# Editing a minibinder against a YybH family protein

Our target is a YybH family protein from Nitrogeniibacter aestuarii.

Target sequence: MDKNLQDDIRAIGDVIDTWVEAAKCGDLERIFSLYTDDLVAFDAIGALSFNDLATYRSHWQQCLDMCDGEMIFEMRDRCIEPTGDTALVHYLVRCGGRKPDGSEQTGEMRASVFLRRTSAGWKIRHEHYSMPFDPRDCAPGA

Starting binder sequence: MSKKEELEKLAERIENLSERYLSKNFSKSVKKFIKKVEKELSEEKAIEALKLALLYVQMSIFFPGLVSSDPGKVFRKFYKKFQ

A model of the two together, with the target as the first chain:
Amino acid sequence: MDKNLQDDIRAIGDVIDTWVEAAKCGDLERIFSLYTDDLVAFDAIGALSFNDLATYRSHWQQCLDMCDGEMIFEMRDRCIEPTGDTALVHYLVRCGGRKPDGSEQTGEMRASVFLRRTSAGWKIRHEHYSMPFDPRDCAPGA
Amino acid sequence: MSKKEELEKLAERIENLSERYLSKNFSKSVKKFIKKVEKELSEEKAIEALKLALLYVQMSIFFPGLVSSDPGKVFRKFYKKFQ
Repeated sequence: MDKNLQDDIRAIGDVIDTWVEAAKCGDLERIFSLYTDDLVAFDAIGALSFNDLATYRSHWQQCLDMCDGEMIFEMRDRCIEPTGDTALVHYLVRCGGRKPDGSEQTGEMRASVFLRRTSAGWKIRHEHYSMPFDPRDCAPGA
Repeated sequence: MSKKEELEKLAERIENLSERYLSKNFSKSVKKFIKKVEKELSEEKAIEALKLALLYVQMSIFFPGLVSSDPGKVFRKFYKKFQ
């Protein structure tokens, strides 16, 4: 494997790992330091799309204000594919929360994350989190 | 879109999501909250209260265990915020 490619994969992985730790800690300053100024986000909840960092930050804050459990965010099948100054990361994730009594409630999502190399390092340009829905949820009375 | 139409769409979406993905007791709390905010708050405040309810329902579906499993307590807090 090319040394530059290996270095890029490691650096991109570090960005994603930092994002996960920041998210678990509710550290919005750190989360938003990992985004490009022109981030487009498709979160699993909330608006159809977030194209404005201030609006996305408010959305994050509202979600954090509702949390009373410890976040679970455990990746699997992570793939990092750098190409020049861009990269694709995708993974499956077991996510949810752990209550103070130790019980866990989780579900699964999938993520696609696109990154861009900047003068300050790799930054997240686009993130997309979703889970498949049951088609019956789209049809009234089905 | 009128504020009345927006309120109706929010209520329908919240009810549909809660009925399909959450417990019957959760869904009963949702319906009670919707009726209360529609009856007792201005349309503008009811819309804001239901936007919070929608987000809480979505978090309950996608991040179970991260948010309170007591919708009555949560909805009382939301109502107080906008009364």

Every structure and binding outcome here comes from a computed prediction, not a measurement.

## Step 1: F63L and L66E

We begin in the binder's loop with F63L and L66E, and the design comes out far behind in the prediction. Binder Phe63 lies against target Ile45, Cys95 and Met109, while leucine reaches only Cys95. Binder Glu66 keeps the backbone hydrogen bonds to target Asp68 and Gly69, but brings a charge next to the target's nonpolar Met71. Either edit could be costly. The starting design remains the parent, the best so far, on which we make the next edit.

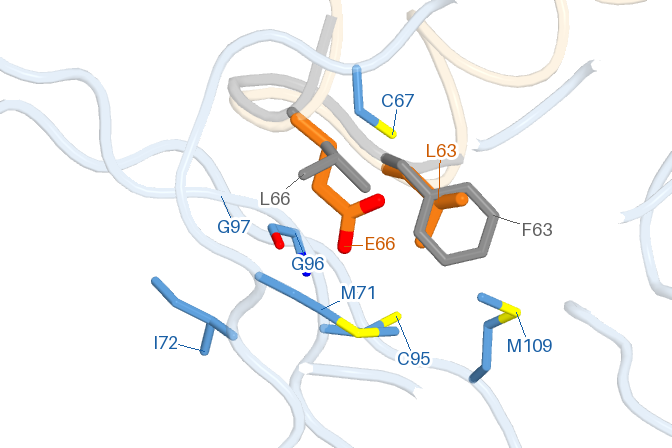
F63L and L66E near target Cys67, Met71, Cys95 and Met109, with old side chains gray, new ones orange and target residues blue. Each close-up shows one of several predicted models, with close polar atoms joined by dashes; the text counts only contacts that most of the models share.

## Step 2: F62V

Now take F62V, in the binder's third helix. This design is predicted to bind more tightly. Valine keeps the phenylalanine's contacts with target Ile45 and Met131 and adds Met109, while binder Met59 gains target Ile45. The smaller side chain probably lets the helix settle better onto this hydrophobic patch. We carry F62V forward.

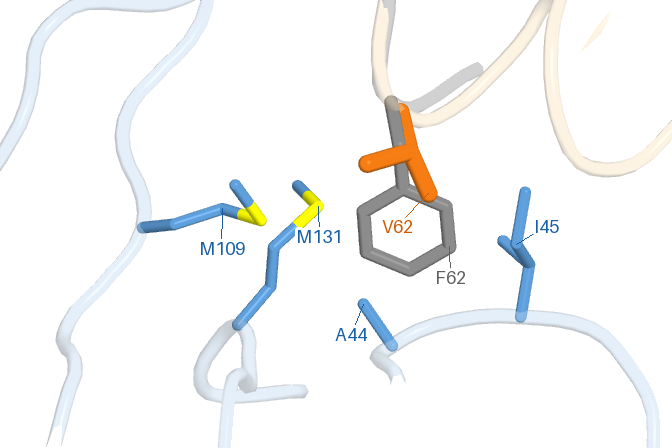
F62V beside target Ala44, Ile45, Met109 and Met131.

## Step 3: L55I and P64V

With L55I in the third helix and P64V in the loop, predicted affinity is lower. Binder Leu55 spans target Ile45, Gln62, Cys63 and Met66, but isoleucine retains only Met66. Binder Val64 preserves the proline's contacts, including a backbone hydrogen bond to target Gly97. The lost packing points toward the isoleucine, though we cannot separate the edits. We keep neither.

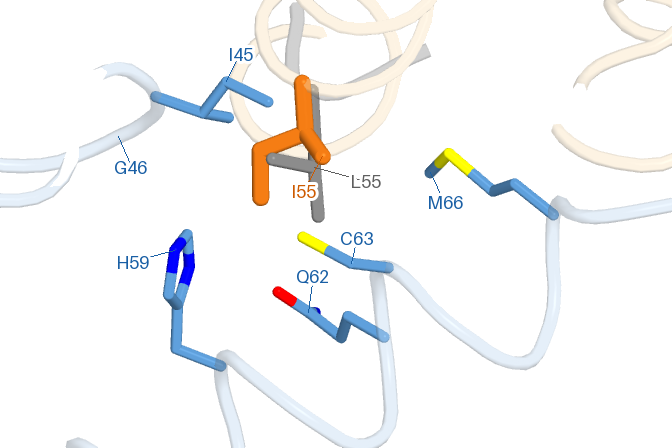
L55I among target Ile45, Gln62, Cys63 and Met66.

## Step 4: V30A

Over in the binder's second helix, V30A leaves predicted affinity about the same. Neither side chain has a lasting contact with the target, which probably explains the indifference. Elsewhere, binder Phe63 gains target Gly96 and binder Phe78 loses target Met66. The parent stays as it is.

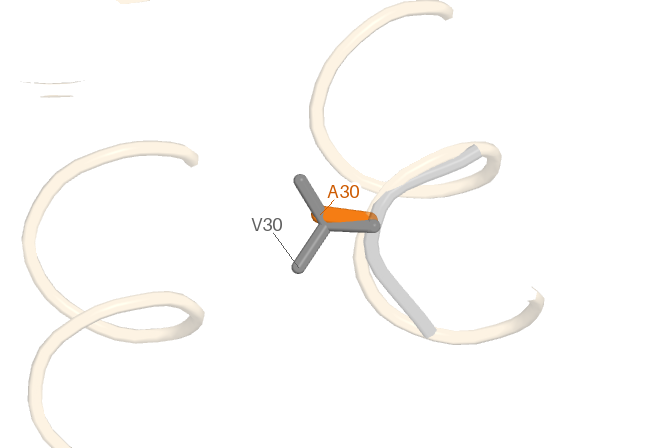
V30A, with no target residue near enough to be drawn.

## Step 5: Q58M and F63H

Next come Q58M in the third helix and F63H in the loop, and the design is predicted to bind more weakly. Methionine still meets target Ile45, but cannot replace the hydrogen bond from binder Gln58 to the backbone of target Gly46. Histidine, more polar than phenylalanine, only grazes target Cys95, Gly96 and Met109. Both losses plausibly matter, and both edits are dropped.

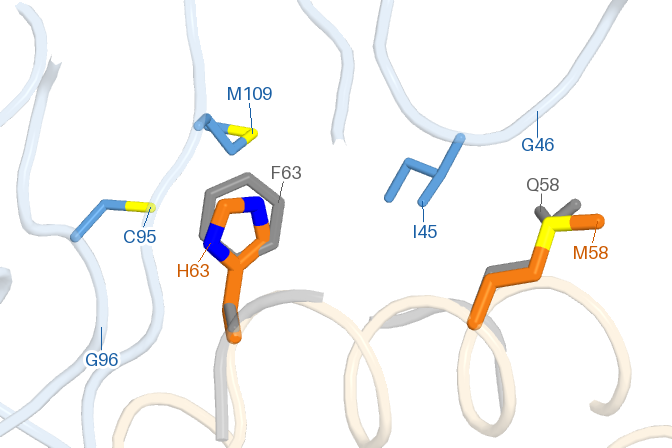
Q58M and F63H with target Ile45, Gly46, Cys95 and Met109.

## Step 6: N16R and L55V

Here we pair N16R in the first helix with L55V in the third, and the design comes out ahead in the prediction. Binder Arg16 brushes target Arg136, Asp137, Cys138 and Ala142, where asparagine has no steady partner. Binder Val55 holds target Ile45 and Met66 but gives up Gln62 and Cys63.

Why might that trade pay? Binder Ile61 now meets target Met131, and binder Phe63 reaches target Met71 and Phe73, although binder Ser68 loses a hydrogen bond to target Asp68. The binder may be seating itself better, but neither edit can take the credit alone. Both join the parent.

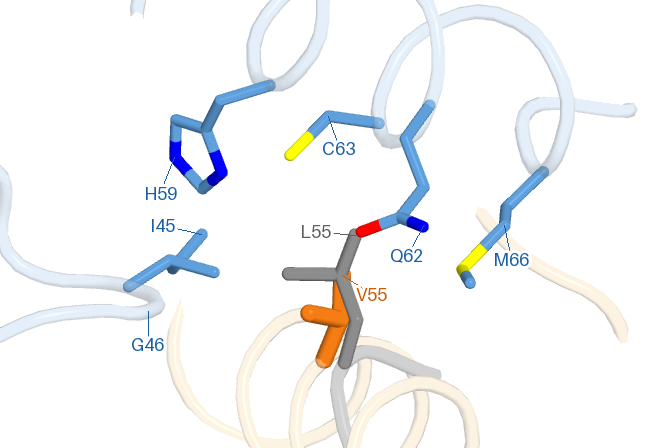
L55V facing target Ile45, Gln62, Cys63 and Met66.

## Step 7: L66N and V67R

Back in the loop, L66N and V67R are predicted to destabilize the complex greatly. Replacing binder Leu66 with asparagine loses packing against target Gly69, Glu70 and Met71, along with the backbone hydrogen bond to Gly69. Binder Val67 rests on target Met66 and bonds through its backbone to target Lys99; arginine loses that bond and only skims Met66 and Asp68. These polar replacements seem to unseat the loop, and we discard them.

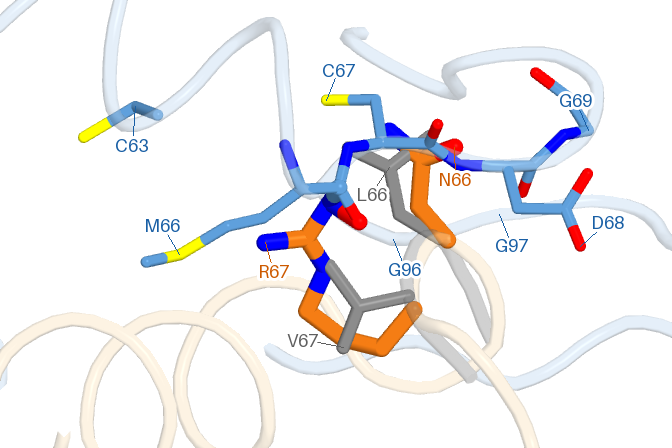
L66N and V67R near target Met66, Cys67, Asp68 and Gly69.

## Step 8: V55L and L66G

Combine V55L with L66G, and predicted affinity is lower. The restored binder Leu55 regains target Gln62 and Cys63. Binder Gly66, having no side chain, loses all the loop leucine's packing and keeps just the backbone bond to target Asp68. The contacts recovered on the helix apparently do not compensate, and the parent stands.

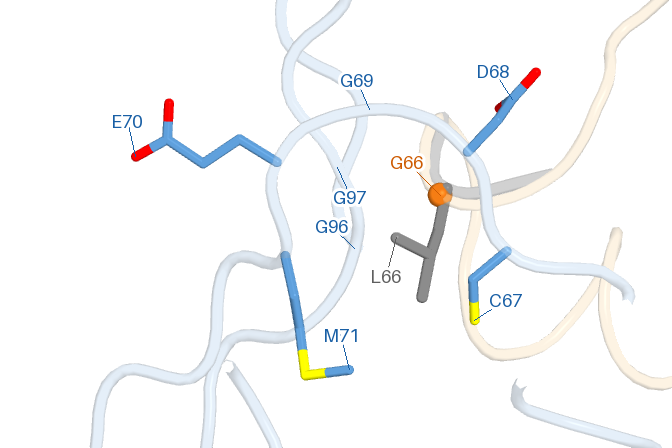
L66G alongside target Cys67, Asp68, Gly69 and Met71.

## Step 9: L66G

What about L66G alone? It also comes out behind in the prediction. The binder again loses the leucine's packing against target Cys67, Met71 and their neighbors, plus the backbone bond to target Gly69. So this edit is enough to do harm. A side chain can hold its own backbone in position for hydrogen bonding, and flexible glycine probably gives that up. Leucine stays.

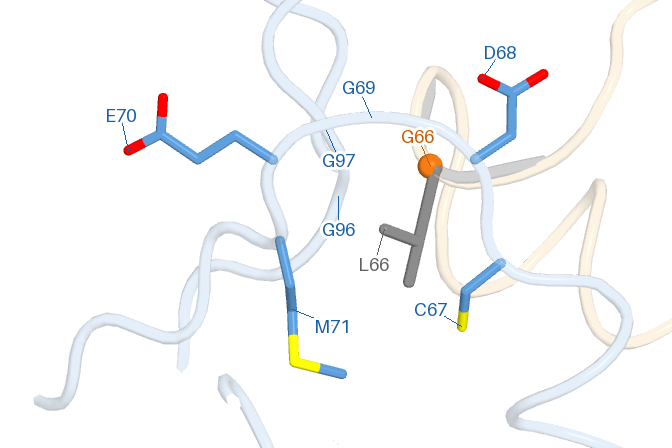
L66G with the target stretch from Cys67 to Met71.

## Step 10: R13Q and L66M

With R13Q in the first helix and L66M in the loop, the design is predicted to bind more weakly. Glutamine loses only a glancing contact with target Gly46. Methionine keeps the leucine's backbone bonds and most of its packing, yet binder Phe63 loses target Met71 and Phe73, and binder Gly65 loses its bond to target Lys99. Perhaps the longer side chain disturbs its neighbors. Neither edit is kept.

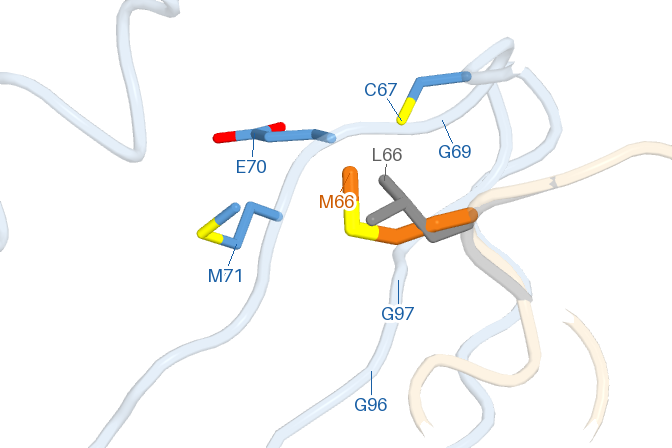
L66M beside target Cys67, Glu70, Met71 and Gly97.

## Step 11: F63N and P64T

The adjacent loop edits F63N and P64T give a much lower predicted affinity. In this parent, binder Phe63 nestles among target Ile45, Met71, Phe73, Cys95, Gly96 and Met109, a largely nonpolar pocket that small, polar asparagine hardly reaches. Threonine loses the proline's backbone bond to target Gly97 and its contact with Thr106. Both probably contribute, and we return to the parent.

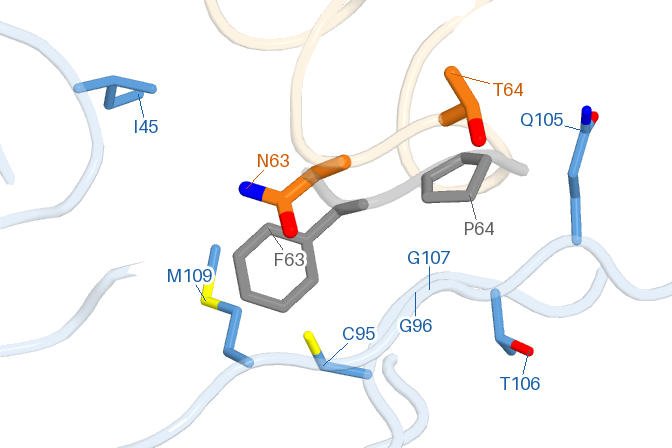
F63N and P64T near target Cys95, Gln105, Thr106 and Met109.

## Step 12: R13Y and Y21A

On the first helix, R13Y and Y21A come out about level with the parent in the prediction. Binder Tyr21 touches and hydrogen bonds to target Asp137, and alanine does neither. Binder Tyr13 loses the arginine's faint contact with target Gly46. Unless the edits offset each other, these interactions seem to add little, perhaps because water can satisfy the same polar groups. The parent is unchanged.

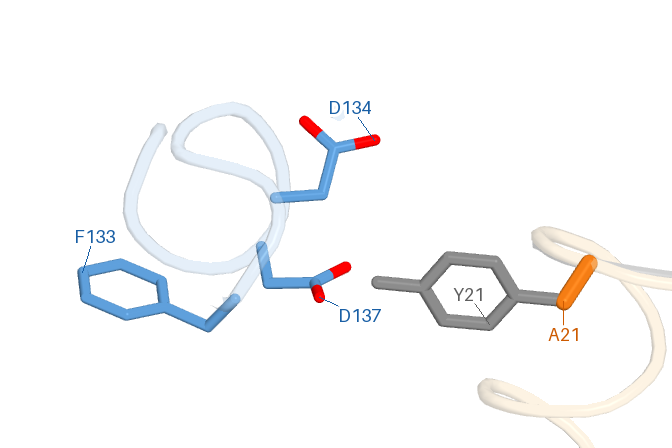
Y21A opposite target Phe133, Asp134 and Asp137.

## Step 13: Y56D and Q58L

On the third helix, Y56D and Q58L put the design far behind in the prediction. Binder Asp56 still touches target Met66, but offers a charge where tyrosine offers an aromatic face. Binder Leu58 keeps target Ile45 and loses the hydrogen bond to Gly46. Binder Leu52, Ile61 and Phe63 also shed contacts, suggesting that the disturbance spreads along the helix into the loop. We leave both edits behind.

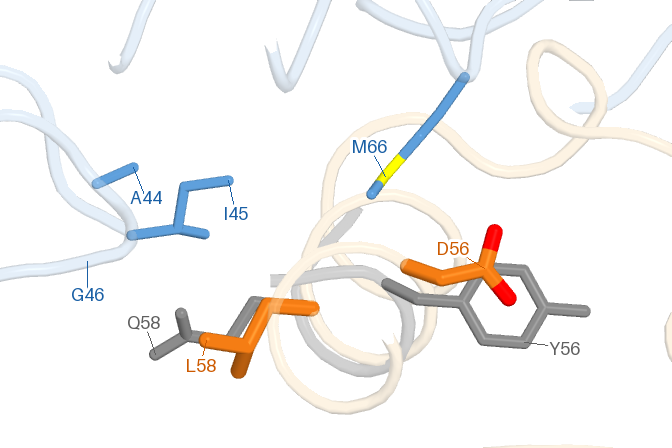
Y56D and Q58L with target Ile45, Gly46 and Met66.

## Step 14: P64A and L66M

Now consider P64A with L66M. This design is predicted to bind much more weakly. Binder Ala64 keeps target Gln105 but loses Thr106 and the backbone bond to Gly97, while the new methionine largely preserves the leucine's contacts. The drop exceeds that in step 10, which also has L66M, so losing proline probably adds to the damage. We stay with the parent.

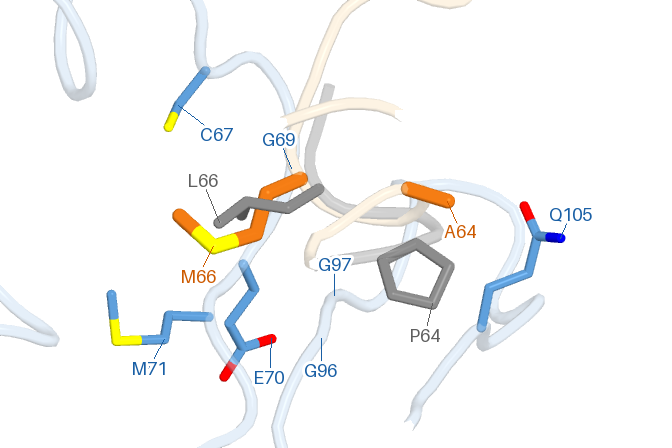
P64A and L66M near target Cys67, Met71, Gly97 and Gln105.

## Step 15: P64W

On its own, P64W is predicted to destabilize the complex severely. Tryptophan, for all its size, contacts only target Gln105, and the bond to Gly97 disappears. Binder Ile61, Val62 and Phe63 lose target Met131, Met109 and Met71, respectively. Proline restricts the backbone, and it likely holds the loop in a shape that serves these neighbors too. We retain it.

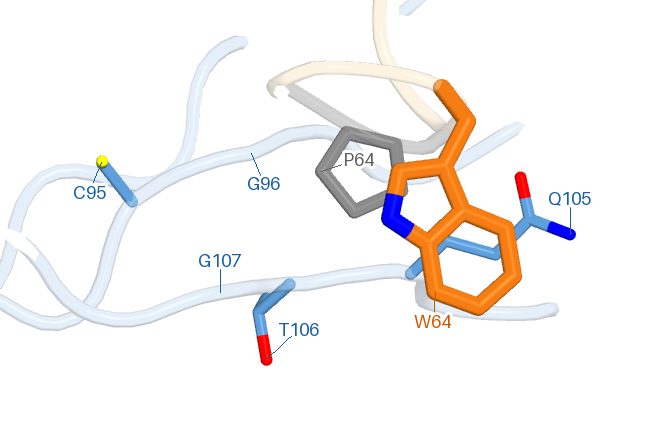
P64W beside target Gly96, Gln105 and Thr106.

## Step 16: F63N

When we take F63N by itself, predicted affinity is far lower. Asparagine makes only light contact with target Cys95 and Gly96, leaving Ile45, Met71, Phe73 and Met109 without the binder's aromatic ring. This edit from step 11 is therefore costly even with the proline intact, most likely because the pocket needs hydrophobic bulk. Phenylalanine remains.

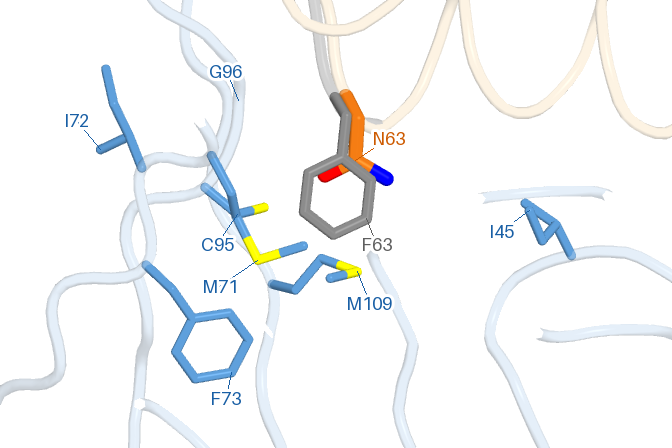
F63N among target Ile45, Met71, Phe73, Cys95 and Met109.

## Step 17: R20K and P64F

Pairing R20K in the first helix with P64F in the loop leaves us far behind in the prediction. Binder Arg20 forms salt bridges with target Asp134 and Asp137. Lysine keeps only the latter, though it avoids the nearby positive charge of target Arg136. Binder Phe64 loses target Gly97 and Thr106, just as tryptophan does, so the loop edit may explain much of the drop. Neither goes forward.

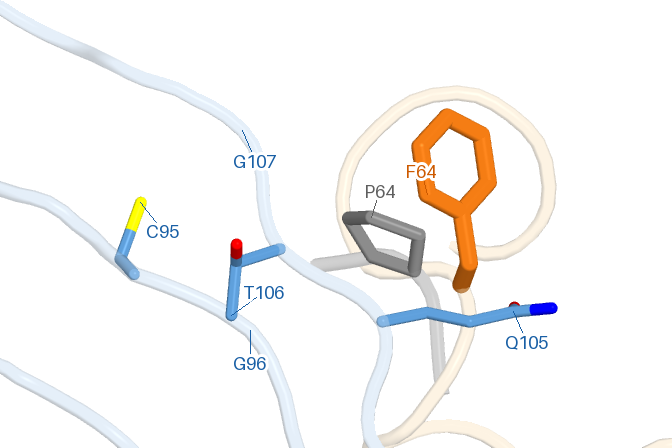
P64F next to target Gly96, Gln105 and Thr106.

## Step 18: R20H and V67N

With R20H and V67N, the design is predicted to bind far more weakly. Binder His20 hydrogen bonds to target Asp137, but the salt bridges are gone. In the loop, binder Asn67 still touches target Met66 and bonds to its backbone, while both it and binder Gly65 lack the parent's bonds to target Lys99. New hydrogen bonds from binder Ser68 to target Asp68 evidently do not make up the difference. We cannot tell which edit costs more, and we drop both.

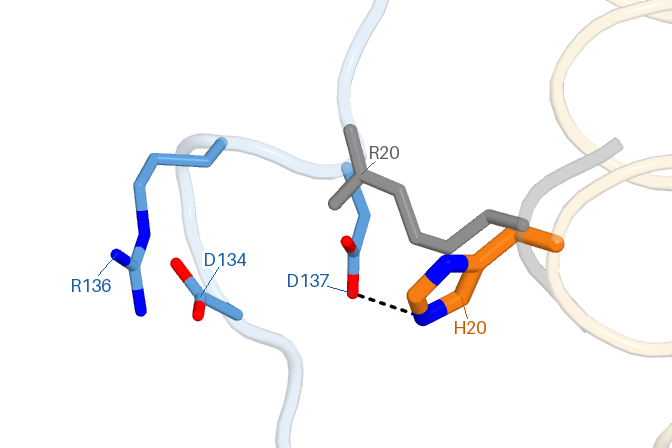
R20H facing target Asp134, Arg136 and Asp137.

## Step 19: Q58Y

In the third helix, Q58Y lowers predicted affinity. Tyrosine keeps the contact with target Ile45 but loses the hydrogen bond to the backbone of Gly46, as methionine and leucine do here. With no accompanying edit, this is our clearest suggestion that glutamine's amide has the reach and geometry for that bond. Glutamine stays.

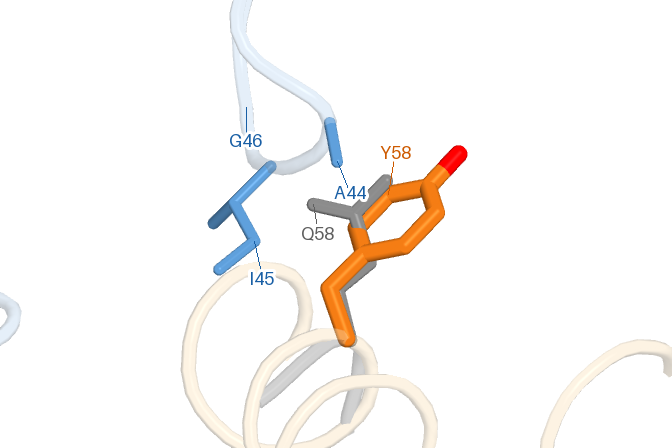
Q58Y against target Ala44, Ile45 and Gly46.

## What this target wants from a binder

The best design overall is the one from step 6. It carries N16R, L55V and F62V, has a confidently modelled interface, and is predicted to bind much more tightly than the start.

Final binder sequence: MSKKEELEKLAERIERLSERYLSKNFSKSVKKFIKKVEKELSEEKAIEALKLALVYVQMSIVFPGLVSSDPGKVFRKFYKKFQ

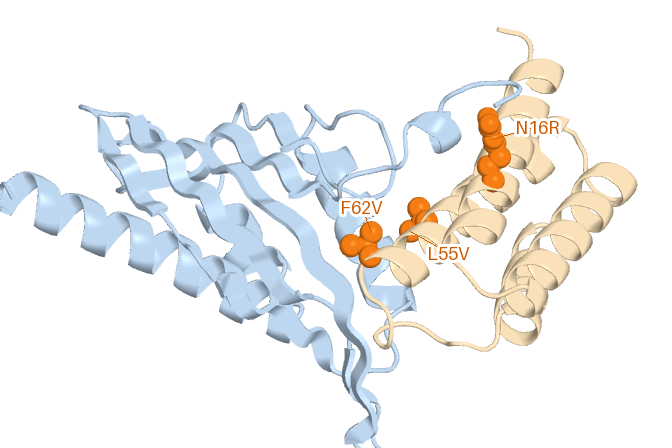
The whole final complex, with the target pale blue, the binder pale orange and side chains that differ from the start as orange spheres.

The predictions favor, above all, a well-shaped hydrophobic loop on the binder. Phe63 supplies an aromatic ring to the target pocket around Met71, Phe73 and Met109. Binder Pro64 and Leu66 combine packing with backbone hydrogen bonds, the former to target Gly97 and the latter to Asp68 and Gly69. Binder Val67 also appears useful, though it is only ever changed alongside another edit.

On the binder's third helix, the predictions favor compact valine over phenylalanine at position 62, and glutamine at 58 to bond with target Gly46. Binder Val55 and Tyr56 cover target Met66, but their support comes from paired edits. The same caution applies on the first helix to Arg16, and to Arg20 with its salt bridges to target Asp134 and Asp137. Binder positions 13, 21 and 30 look more tolerant.

The predictions disfavor smaller or polar side chains at binder position 63, replacements for the proline at 64, glycine or polar residues at 66, and anything at 58 that gives up the hydrogen bond. Even methionine at 66 appears only in designs that fall behind. What they favor is hydrophobic side chains that fit closely while leaving the loop's backbone bonds in place.